A glutamate, flanked by a methionine and two leucines on the last strand of a bacterial YlxP-like protein, marks the site considered here. The binder is a nanobody modelled against this strand and a neighbouring helix. All structures are computed models of the two proteins together, and every binding outcome is a prediction drawn from them.

Target: MSDMVVGVCTVELFMSDSQSLKDKRQVLHSIKDRLRGKFNLSVAEVEGQDLWQKAVLGMACVANEGGHVNQVLEQALNLIRGVPTVEIVRSQMELL

Starting nanobody: EVQLVESGGGLVQAGGSLRLSCVASGIDIGGYAMAWYRQPPGNERDWVATISTRRALIADSVKGRFTVSRDNAKNTLYLQMNSLEPEDTATYYCWDANYNIWGQGTLVTVSS

Predicted structure:
């Protein structure tokens, strides 16, 4: 029997080369588009909107099977890790 | 420096059991999600089980046979594997959500 599972993940990003909010928004827009295009997840900037070099992205994934949520969020983190203009400072995942 | 070290793998006959351990250092594992993955020979790494602060989840393919747990005092994550089948043959990896790091893996081989 499958129950609804919600996975949530926050990821703190650092963009050392960003020198304006415009620079940051371009990087984040690209990341969010790639995440939405590859995964069935919701993503938004949840903290640091006024910072030039930092952002916290929140991601959420819902499923009716206990396995796919973790794998989707882990693979989403891998996509972000592969973006050369950002560094992941930390991430945190929880299952609801 | 954060490190994850898996152990407990080995050769076991079908129907047998193994308990894998993942000892963490440089972090306190009790505060966030940790997971087990496995990579069968020649295949992609697949999720097996997760334990978080709120719940534990097991992949459908191993539900009823595998159990995930942790001992916060020993800073160790466990995977209890029962009723093992040849299809469970893989390198098993421990994964930490907070730092997004992997251990080096422990090989489990299940013979017919």
């Amino acid at each position: 029997m499958s129950d609804m599972v919600v996975g949530v993940c926050t990821v703190e990003l650092f963009m050392s080369d960003s020198q304006s909010l415009k620079d940051k928004r371009q990087v984040l827009h690209s990341i969010k588009d790639r995440l939405r295009g590859k995964f069935n997840l919701s993503v938004a900037e949840v903290e640091g909107q006024d910072l030039w070099q930092k952002a916290v992205l929140g991601m959420a994934c819902v499923a009716n099977e206990g396995g796919h949520v973790n794998q989707v969020l882990e693979q989403a983190l891998n996509l972000i890790r592969g973006v050369p203009t950002v560094e992941i400072v930390r991430s945190q995942m929880e299952l609801l | 420096e954060v490190q994850l070290v898996e152990s407990g793998g080995g050769l076991v006959q079908a129907g047998g059991s193994l308990r894998l351990s993942c000892v963490a250092s440089g972090i306190d594992i009790g505060g966030y999600a940790m997971a087990w993955y496995r990579q069968p020979p020649g295949n992609e790494r697949d999720w097996v089980a997760t334990i978080s602060t709120r719940r534990a989840l097991i992949a459908d393919s191993v539900k009823g046979r595998f159990t995930v747990s942790r001992d916060n005092a020993k800073n160790t994550l466990y995977l209890q594997m029962n009723s093992l089948e040849p299809e469970d043959t893989a390198t098993y990896y421990c994964w930490d959500a907070n730092y997004n790091i992997w251990g080096q893996g422990t090989l489990v081989t299940v013979s017919s």

Residues are numbered sequentially along each chain, not by an antibody scheme. Substitutions are always in the nanobody, and each variant is built on and compared with the best design so far.

## Positions 52 and 98

Problem: Ser52 in CDR2 hydrogen-bonds to the target's Glu94, and Asn98 in CDR3 pairs backbones with the target's Ser91. What does S52N+N98M do?

Solution: The modelled interface deteriorates sharply, and the nanobody finds no reliable position. Asparagine may fit less well than a small hydroxyl beside Glu94, but methionine could also be responsible.

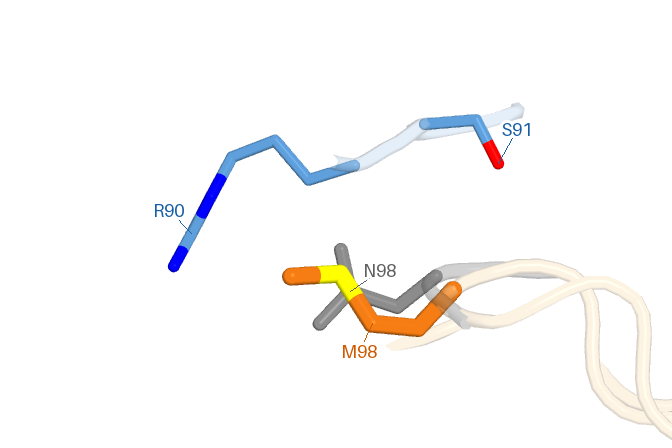
N98M near the target's Arg90 and Ser91, with the old side chain gray, the new one orange and target residues blue. Throughout, dashed lines are the polar contacts of just the one model drawn; the description keeps to bonds found in a majority of the models.

## Positions 32 and 52

Problem: Tyr32 in CDR1 only grazes the target's Gln92, while Ser52 bonds to its Glu94. How does Y32L+S52D fare?

Solution: It scores far below the starting design, with no dependable binding arrangement. Aspartate would face another negative charge in Glu94, a plausible cause that cannot be separated from Y32L.

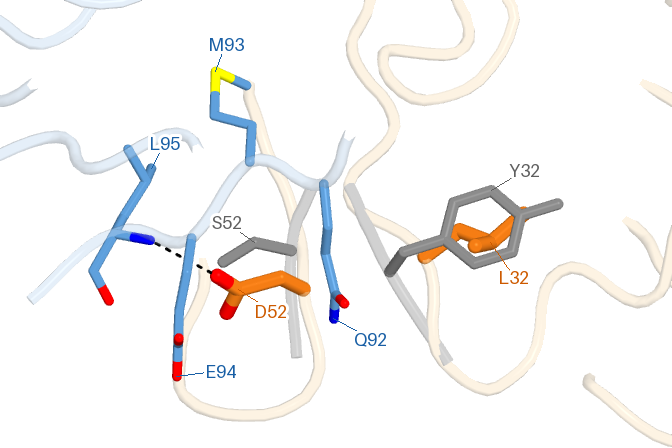
Y32L+S52D beside the target's Gln92, Met93, Glu94 and Leu95.

## Positions 33, 52 and 98

Problem: Ala33 in CDR1 rests on the target's Met93, and Ser52 and Asn98 bond to its Glu94 and Ser91. What follows from A33T+S52R+N98D?

Solution: Predicted affinity decreases steeply, and the placement becomes uncertain. Arginine complements glutamate in charge but may be too long here, although any of the substitutions could contribute.

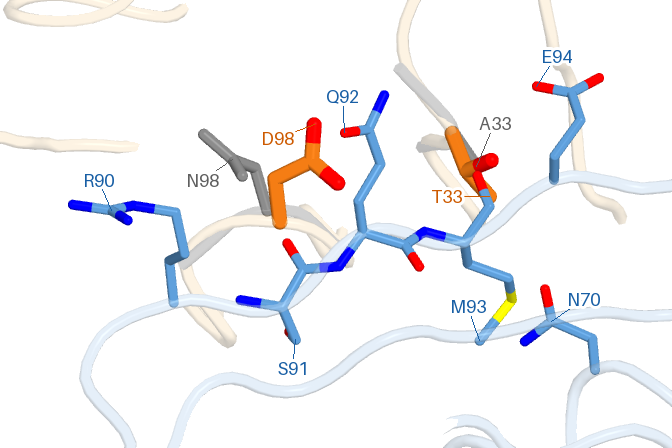
A33T and N98D, overlaid on the earlier pose, near the target's Ser91, Gln92 and Met93.

## Position 58

Problem: Ile58 in CDR2 has no lasting contact with the target. What is the effect of I58Y?

Solution: It is predicted to be very harmful, leaving no convincing complex. The contacts do not explain this, though a large aromatic ring might disturb the nanobody's own packing.

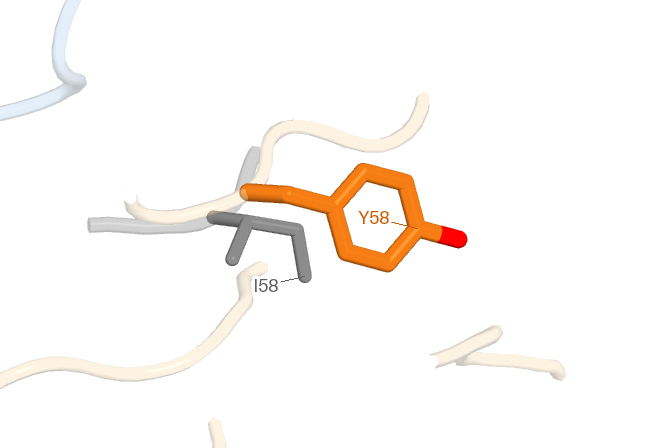
I58Y, with no target residue close enough to draw.

## Position 56

Problem: Ala56 in CDR2 makes no steady contact, but lies between two residues that do. How does A56I compare?

Solution: The variant is much less likely to bind, by the model, and has no settled pose. No direct contact accounts for this, so alanine may help CDR2 keep its shape.

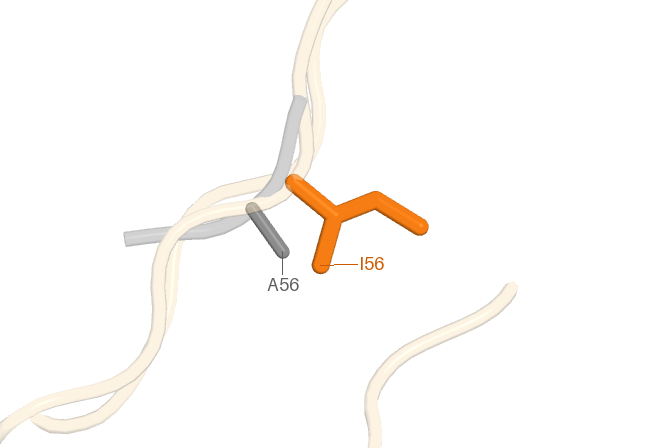
A56I, with no target residue within drawing range.

## Positions 50 and 52

Problem: Thr50 in CDR2 hydrogen-bonds to the target's Asn70 and touches its Leu95, and Ser52 bonds to its Glu94. What happens with T50F+S52K?

Solution: The modelled interface deteriorates severely, and no trustworthy arrangement emerges. Both substitutions trade a compact hydroxyl side chain for a bulky one, probably costing hydrogen bonds and crowding the interface.

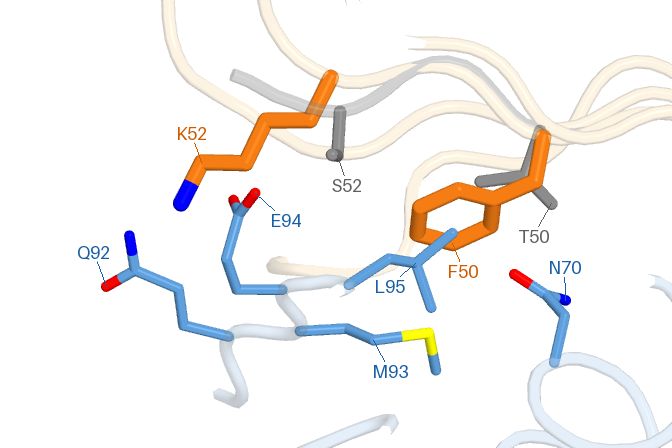
T50F+S52K, overlaid on the earlier pose, near the target's Asn70, Glu94 and Leu95.

## Positions 52 and 54

Problem: Ser52 meets the target's Glu94, and Arg54 in CDR2 lies against its Leu96. What comes of S52K+R54K?

Solution: The pair scores far below the starting design, without a reliable pose. Every replacement of Ser52 is larger and accompanies a steep drop, suggesting limited room, though none is tested alone.

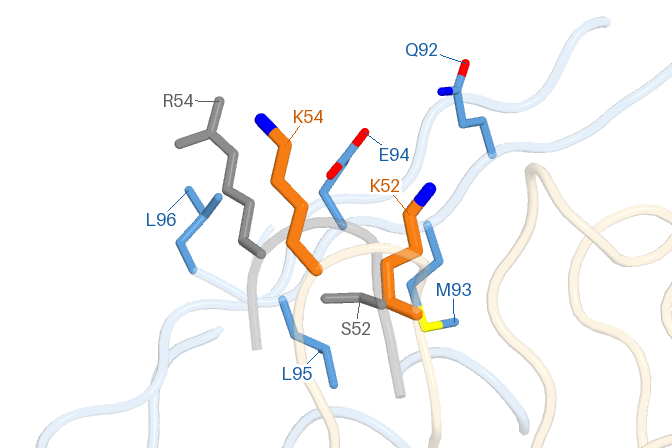
S52K+R54K along the target's strand from Gln92 to Leu96.

## Positions 57 and 100

Problem: Leu57 in CDR2 touches the target's Val5, Gly66 and Leu95, and Asn100 in CDR3 touches its Leu77 and Arg81. What does L57V+N100W do?

Solution: Predicted affinity increases, and both substitutions are carried forward. Val57 keeps the Leu95 contact, while Trp100 spreads across the target's Glu74, Leu77, Asn78 and Arg81. Broader nonpolar cover of the helix may explain the gain, though valine could share the credit.

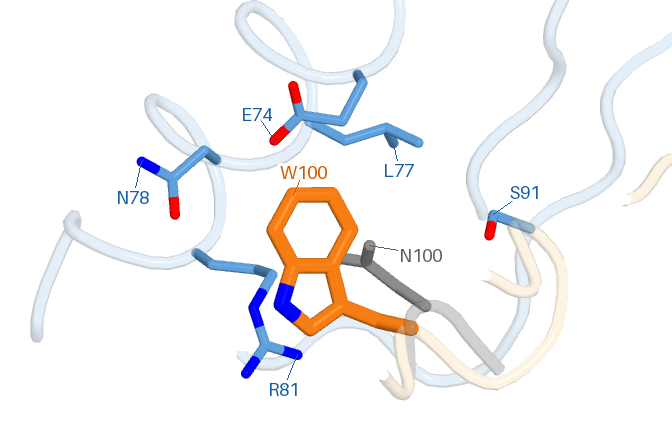
N100W beside the target's Glu74, Leu77, Asn78 and Arg81.

## Position 100

Problem: Trp100 now lies along the target's helix from Glu74 to Arg81. How does W100L compare?

Solution: The modelled interface improves, and leucine is kept. Leu100 touches the target's Leu77, Arg81 and Ile88, and its backbone hydrogen-bonds to Arg81, while the nanobody's Trp95 loses contact with Leu77. The smaller aliphatic side chain seems to fit better between helix and strand.

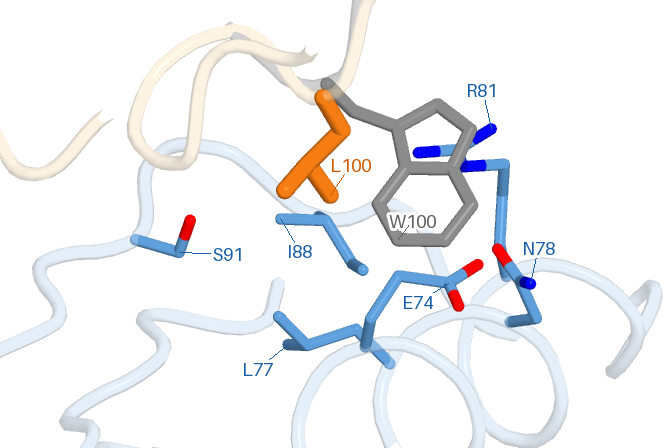
W100L near the target's Leu77, Arg81 and Ile88.

## Positions 53, 54 and 100

Problem: In CDR2, Thr53 and Arg54 hydrogen-bond to the target's Glu94, and Arg54 also touches its Leu96. Leu100 sits against its Leu77, Arg81 and Ile88. How does T53V+R54L+L100D fare?

Solution: It is much less likely to bind, by the model. Val53 keeps only the backbone bond to Glu94, and Leu54 loses Leu96. Asp100 forms a salt bridge with Arg81 but gives up hydrophobic packing and approaches the target's like-charged Glu74. These costs together probably outweigh the bridge.

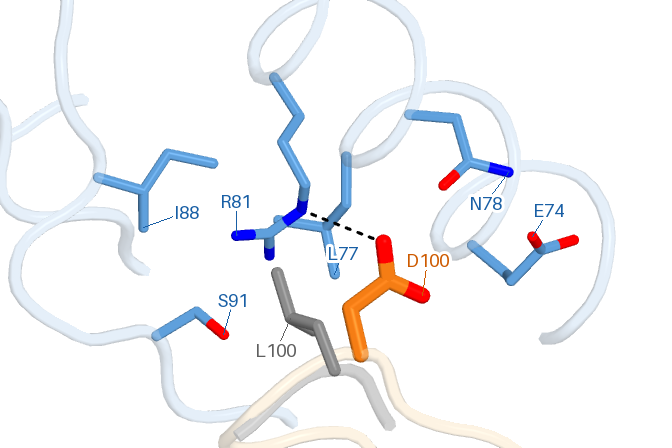
L100D among the target's Glu74, Leu77, Arg81 and Ile88.

## Positions 53, 57 and 100

Problem: Thr53 bonds to the target's Glu94, Val57 now touches its Val5, Glu65 and Leu95, and Leu100 meets its Leu77, Arg81 and Ile88. What follows from T53Y+V57R+L100W?

Solution: Predicted affinity decreases sharply, and the model cannot place the nanobody with confidence. Tryptophan was accommodated earlier, so suspicion falls mainly on the enlarged CDR2 side chains.

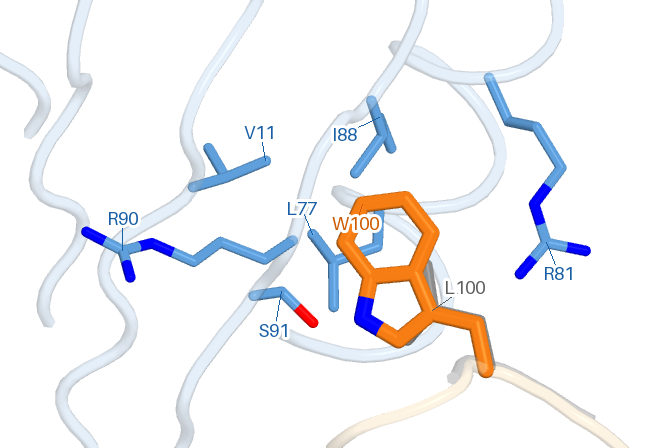
L100W, overlaid on the earlier pose, near the target's Leu77, Arg81 and Ile88.

## Positions 50 and 54

Problem: Thr50 bonds to the target's Asn70, and Arg54 contacts its Glu94 and Leu96. What is the effect of T50Q+R54K?

Solution: The pair is predicted to be very harmful and yields no credible pose. Glutamine can hydrogen-bond but may be too long for threonine's place, and a cost from lysine remains possible.

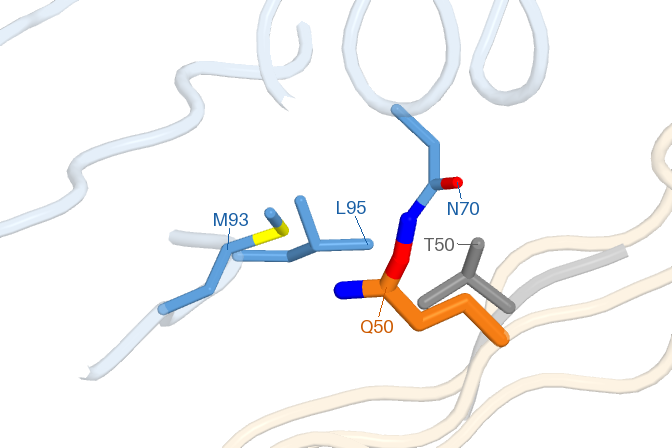
T50Q near the target's Asn70, Met93 and Leu95.

## Positions 50 and 56

Problem: Thr50 rests on the target's Asn70 and Leu95, bonding to the former, while Ala56 has no regular partner. What happens with T50L+A56G?

Solution: The variant scores far below the best design so far. Leu50 keeps the packing but loses the hydrogen bond, and the framework's Tyr37 and Trp47 lose theirs to the target's Asn70 and Gln71. Threonine may organize this polar cluster, though Gly56, still without contacts, might also loosen CDR2.

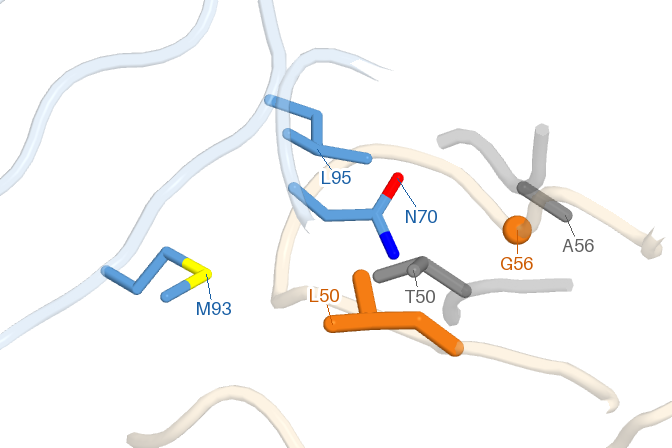
T50L+A56G, with the target's Asn70, Met93 and Leu95.

## Position 55

Problem: Arg55 in CDR2 forms a salt bridge with the target's Glu65, bonds to the backbones of its Met4 and Leu96, and lies against its Leu95 and Leu96. How does R55E compare?

Solution: The modelled interface deteriorates greatly. Glu55 only brushes the two leucines, and the salt bridge and hydrogen bonds vanish. An acid can neither pair with Glu65 nor donate to backbone carbonyls, which likely explains the loss.

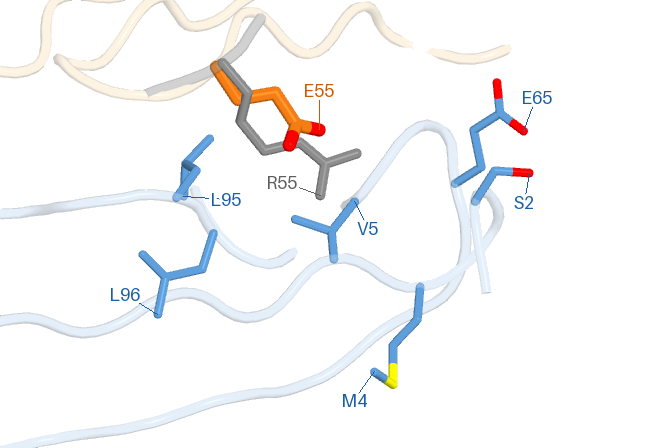
R55E near the target's Met4, Glu65, Leu95 and Leu96.

## Position 33

Problem: Ala33 touches only the target's Met93. What does A33L do?

Solution: It is predicted to be harmless but brings no clear benefit, so alanine stays. Leu33 reaches the target's Met93, Glu94 and Leu95, and the framework gains contacts, but Thr53 loses its backbone bond to Glu94 and Val57 loses the target's Val5. Gains and losses appear to cancel.

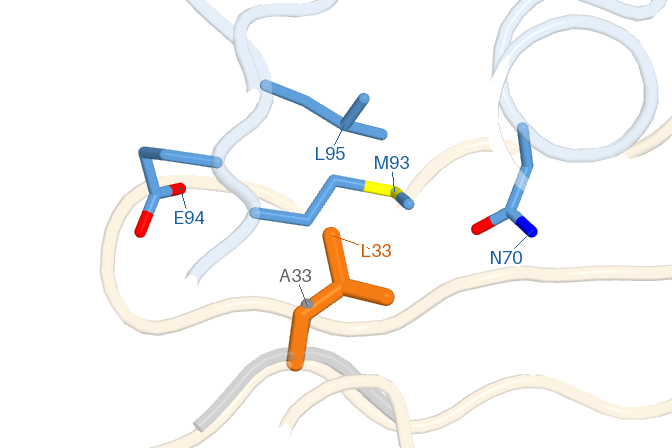
A33L beside the target's Met93, Glu94 and Leu95.

## Positions 28, 32 and 97

Problem: Asp28 and Tyr32 in CDR1 currently have no steady contacts. Ala97 in CDR3 touches the target's Met93 and bonds through its backbone to the target's Ser91. What comes of D28T+Y32N+A97G?

Solution: The variant is more likely to bind, by the model, and all three substitutions are carried forward. Thr28 and Asn32 form no lasting contacts. Gly97 loses Met93 but keeps the Ser91 bond, and Leu100 now also touches Ser91. Glycine might let CDR3 settle closer, but the contacts do not clearly explain the gain.

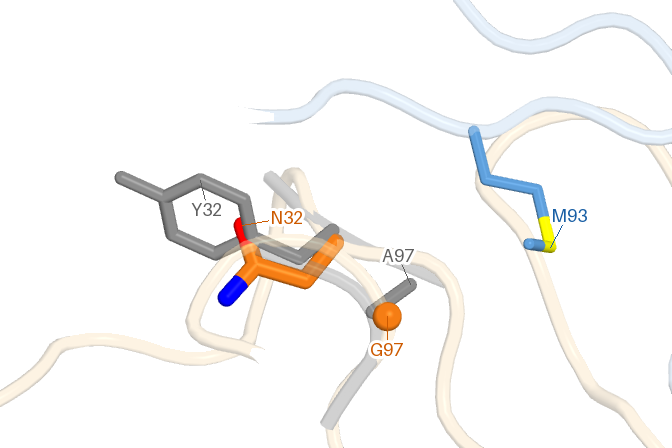
Y32N and A97G, with the target's Met93.

## Positions 95 and 97

Problem: The nanobody's Trp95 in CDR3 lies against the target's Glu74 and Met93, and Gly97 bonds to the target's Ser91. How does W95G+G97R fare?

Solution: Predicted affinity decreases steeply. Gly95 makes no steady contact, while Arg97 reaches Met93 and forms a salt bridge with Glu74. The pose shifts, the Ser91 bond disappears, and Tyr37 and Trp47 lose contacts with the target's Gln71. A flexible arginine is probably a poor stand-in for the broad, rigid ring.

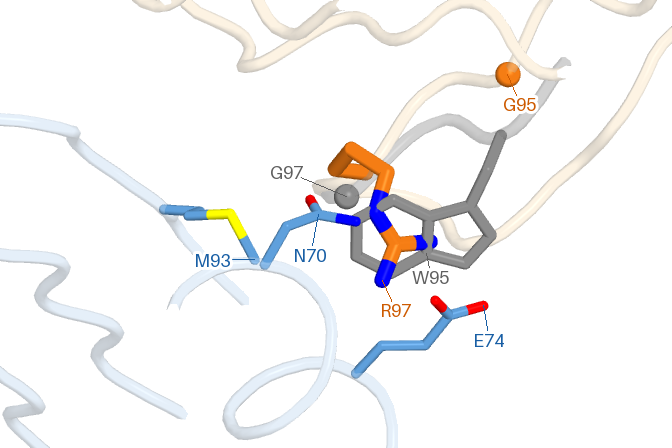
W95G+G97R near the target's Asn70, Glu74 and Met93.

## What the target wants

The best design overall carries D28T+Y32N+L57V+A97G+N100L. It scores far above the starting nanobody, and its interface is predicted with confidence.

Best design: EVQLVESGGGLVQAGGSLRLSCVASGITIGGNAMAWYRQPPGNERDWVATISTRRAVIADSVKGRFTVSRDNAKNTLYLQMNSLEPEDTATYYCWDGNYLIWGQGTLVTVSS

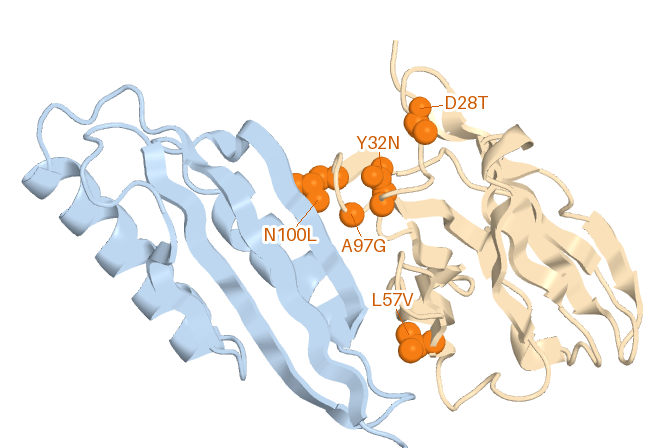
The final complex, with the target pale blue, the nanobody pale orange and side chains that differ from the start as orange spheres.

In CDR2, the predictions favor small hydroxyl side chains: Thr50 for the target's Asn70, and Ser52 and Thr53 for its Glu94. This evidence comes from combined substitutions. Arg54 covers the target's Leu96, and Arg55 supplies positive charge for its Glu65 and donors for its backbone. A compact hydrophobic residue at 57 suits the target's Val5 and Leu95.

In CDR3, they favor Trp95 against the target's Glu74 and Met93, a small residue at 97 whose backbone bonds to its Ser91, and leucine at 100 near its Arg81 and Ile88. The framework's Tyr37, Trp47 and Trp102 hold the helix throughout, and position 33 accepts alanine or leucine.

The predictions argue against bulk at 50, 52 and 53, acids facing the target's glutamates, and trading hydrophobic packing for a lone salt bridge. They also favor leaving Ala56 and Ile58 alone, even though neither steadily touches the target.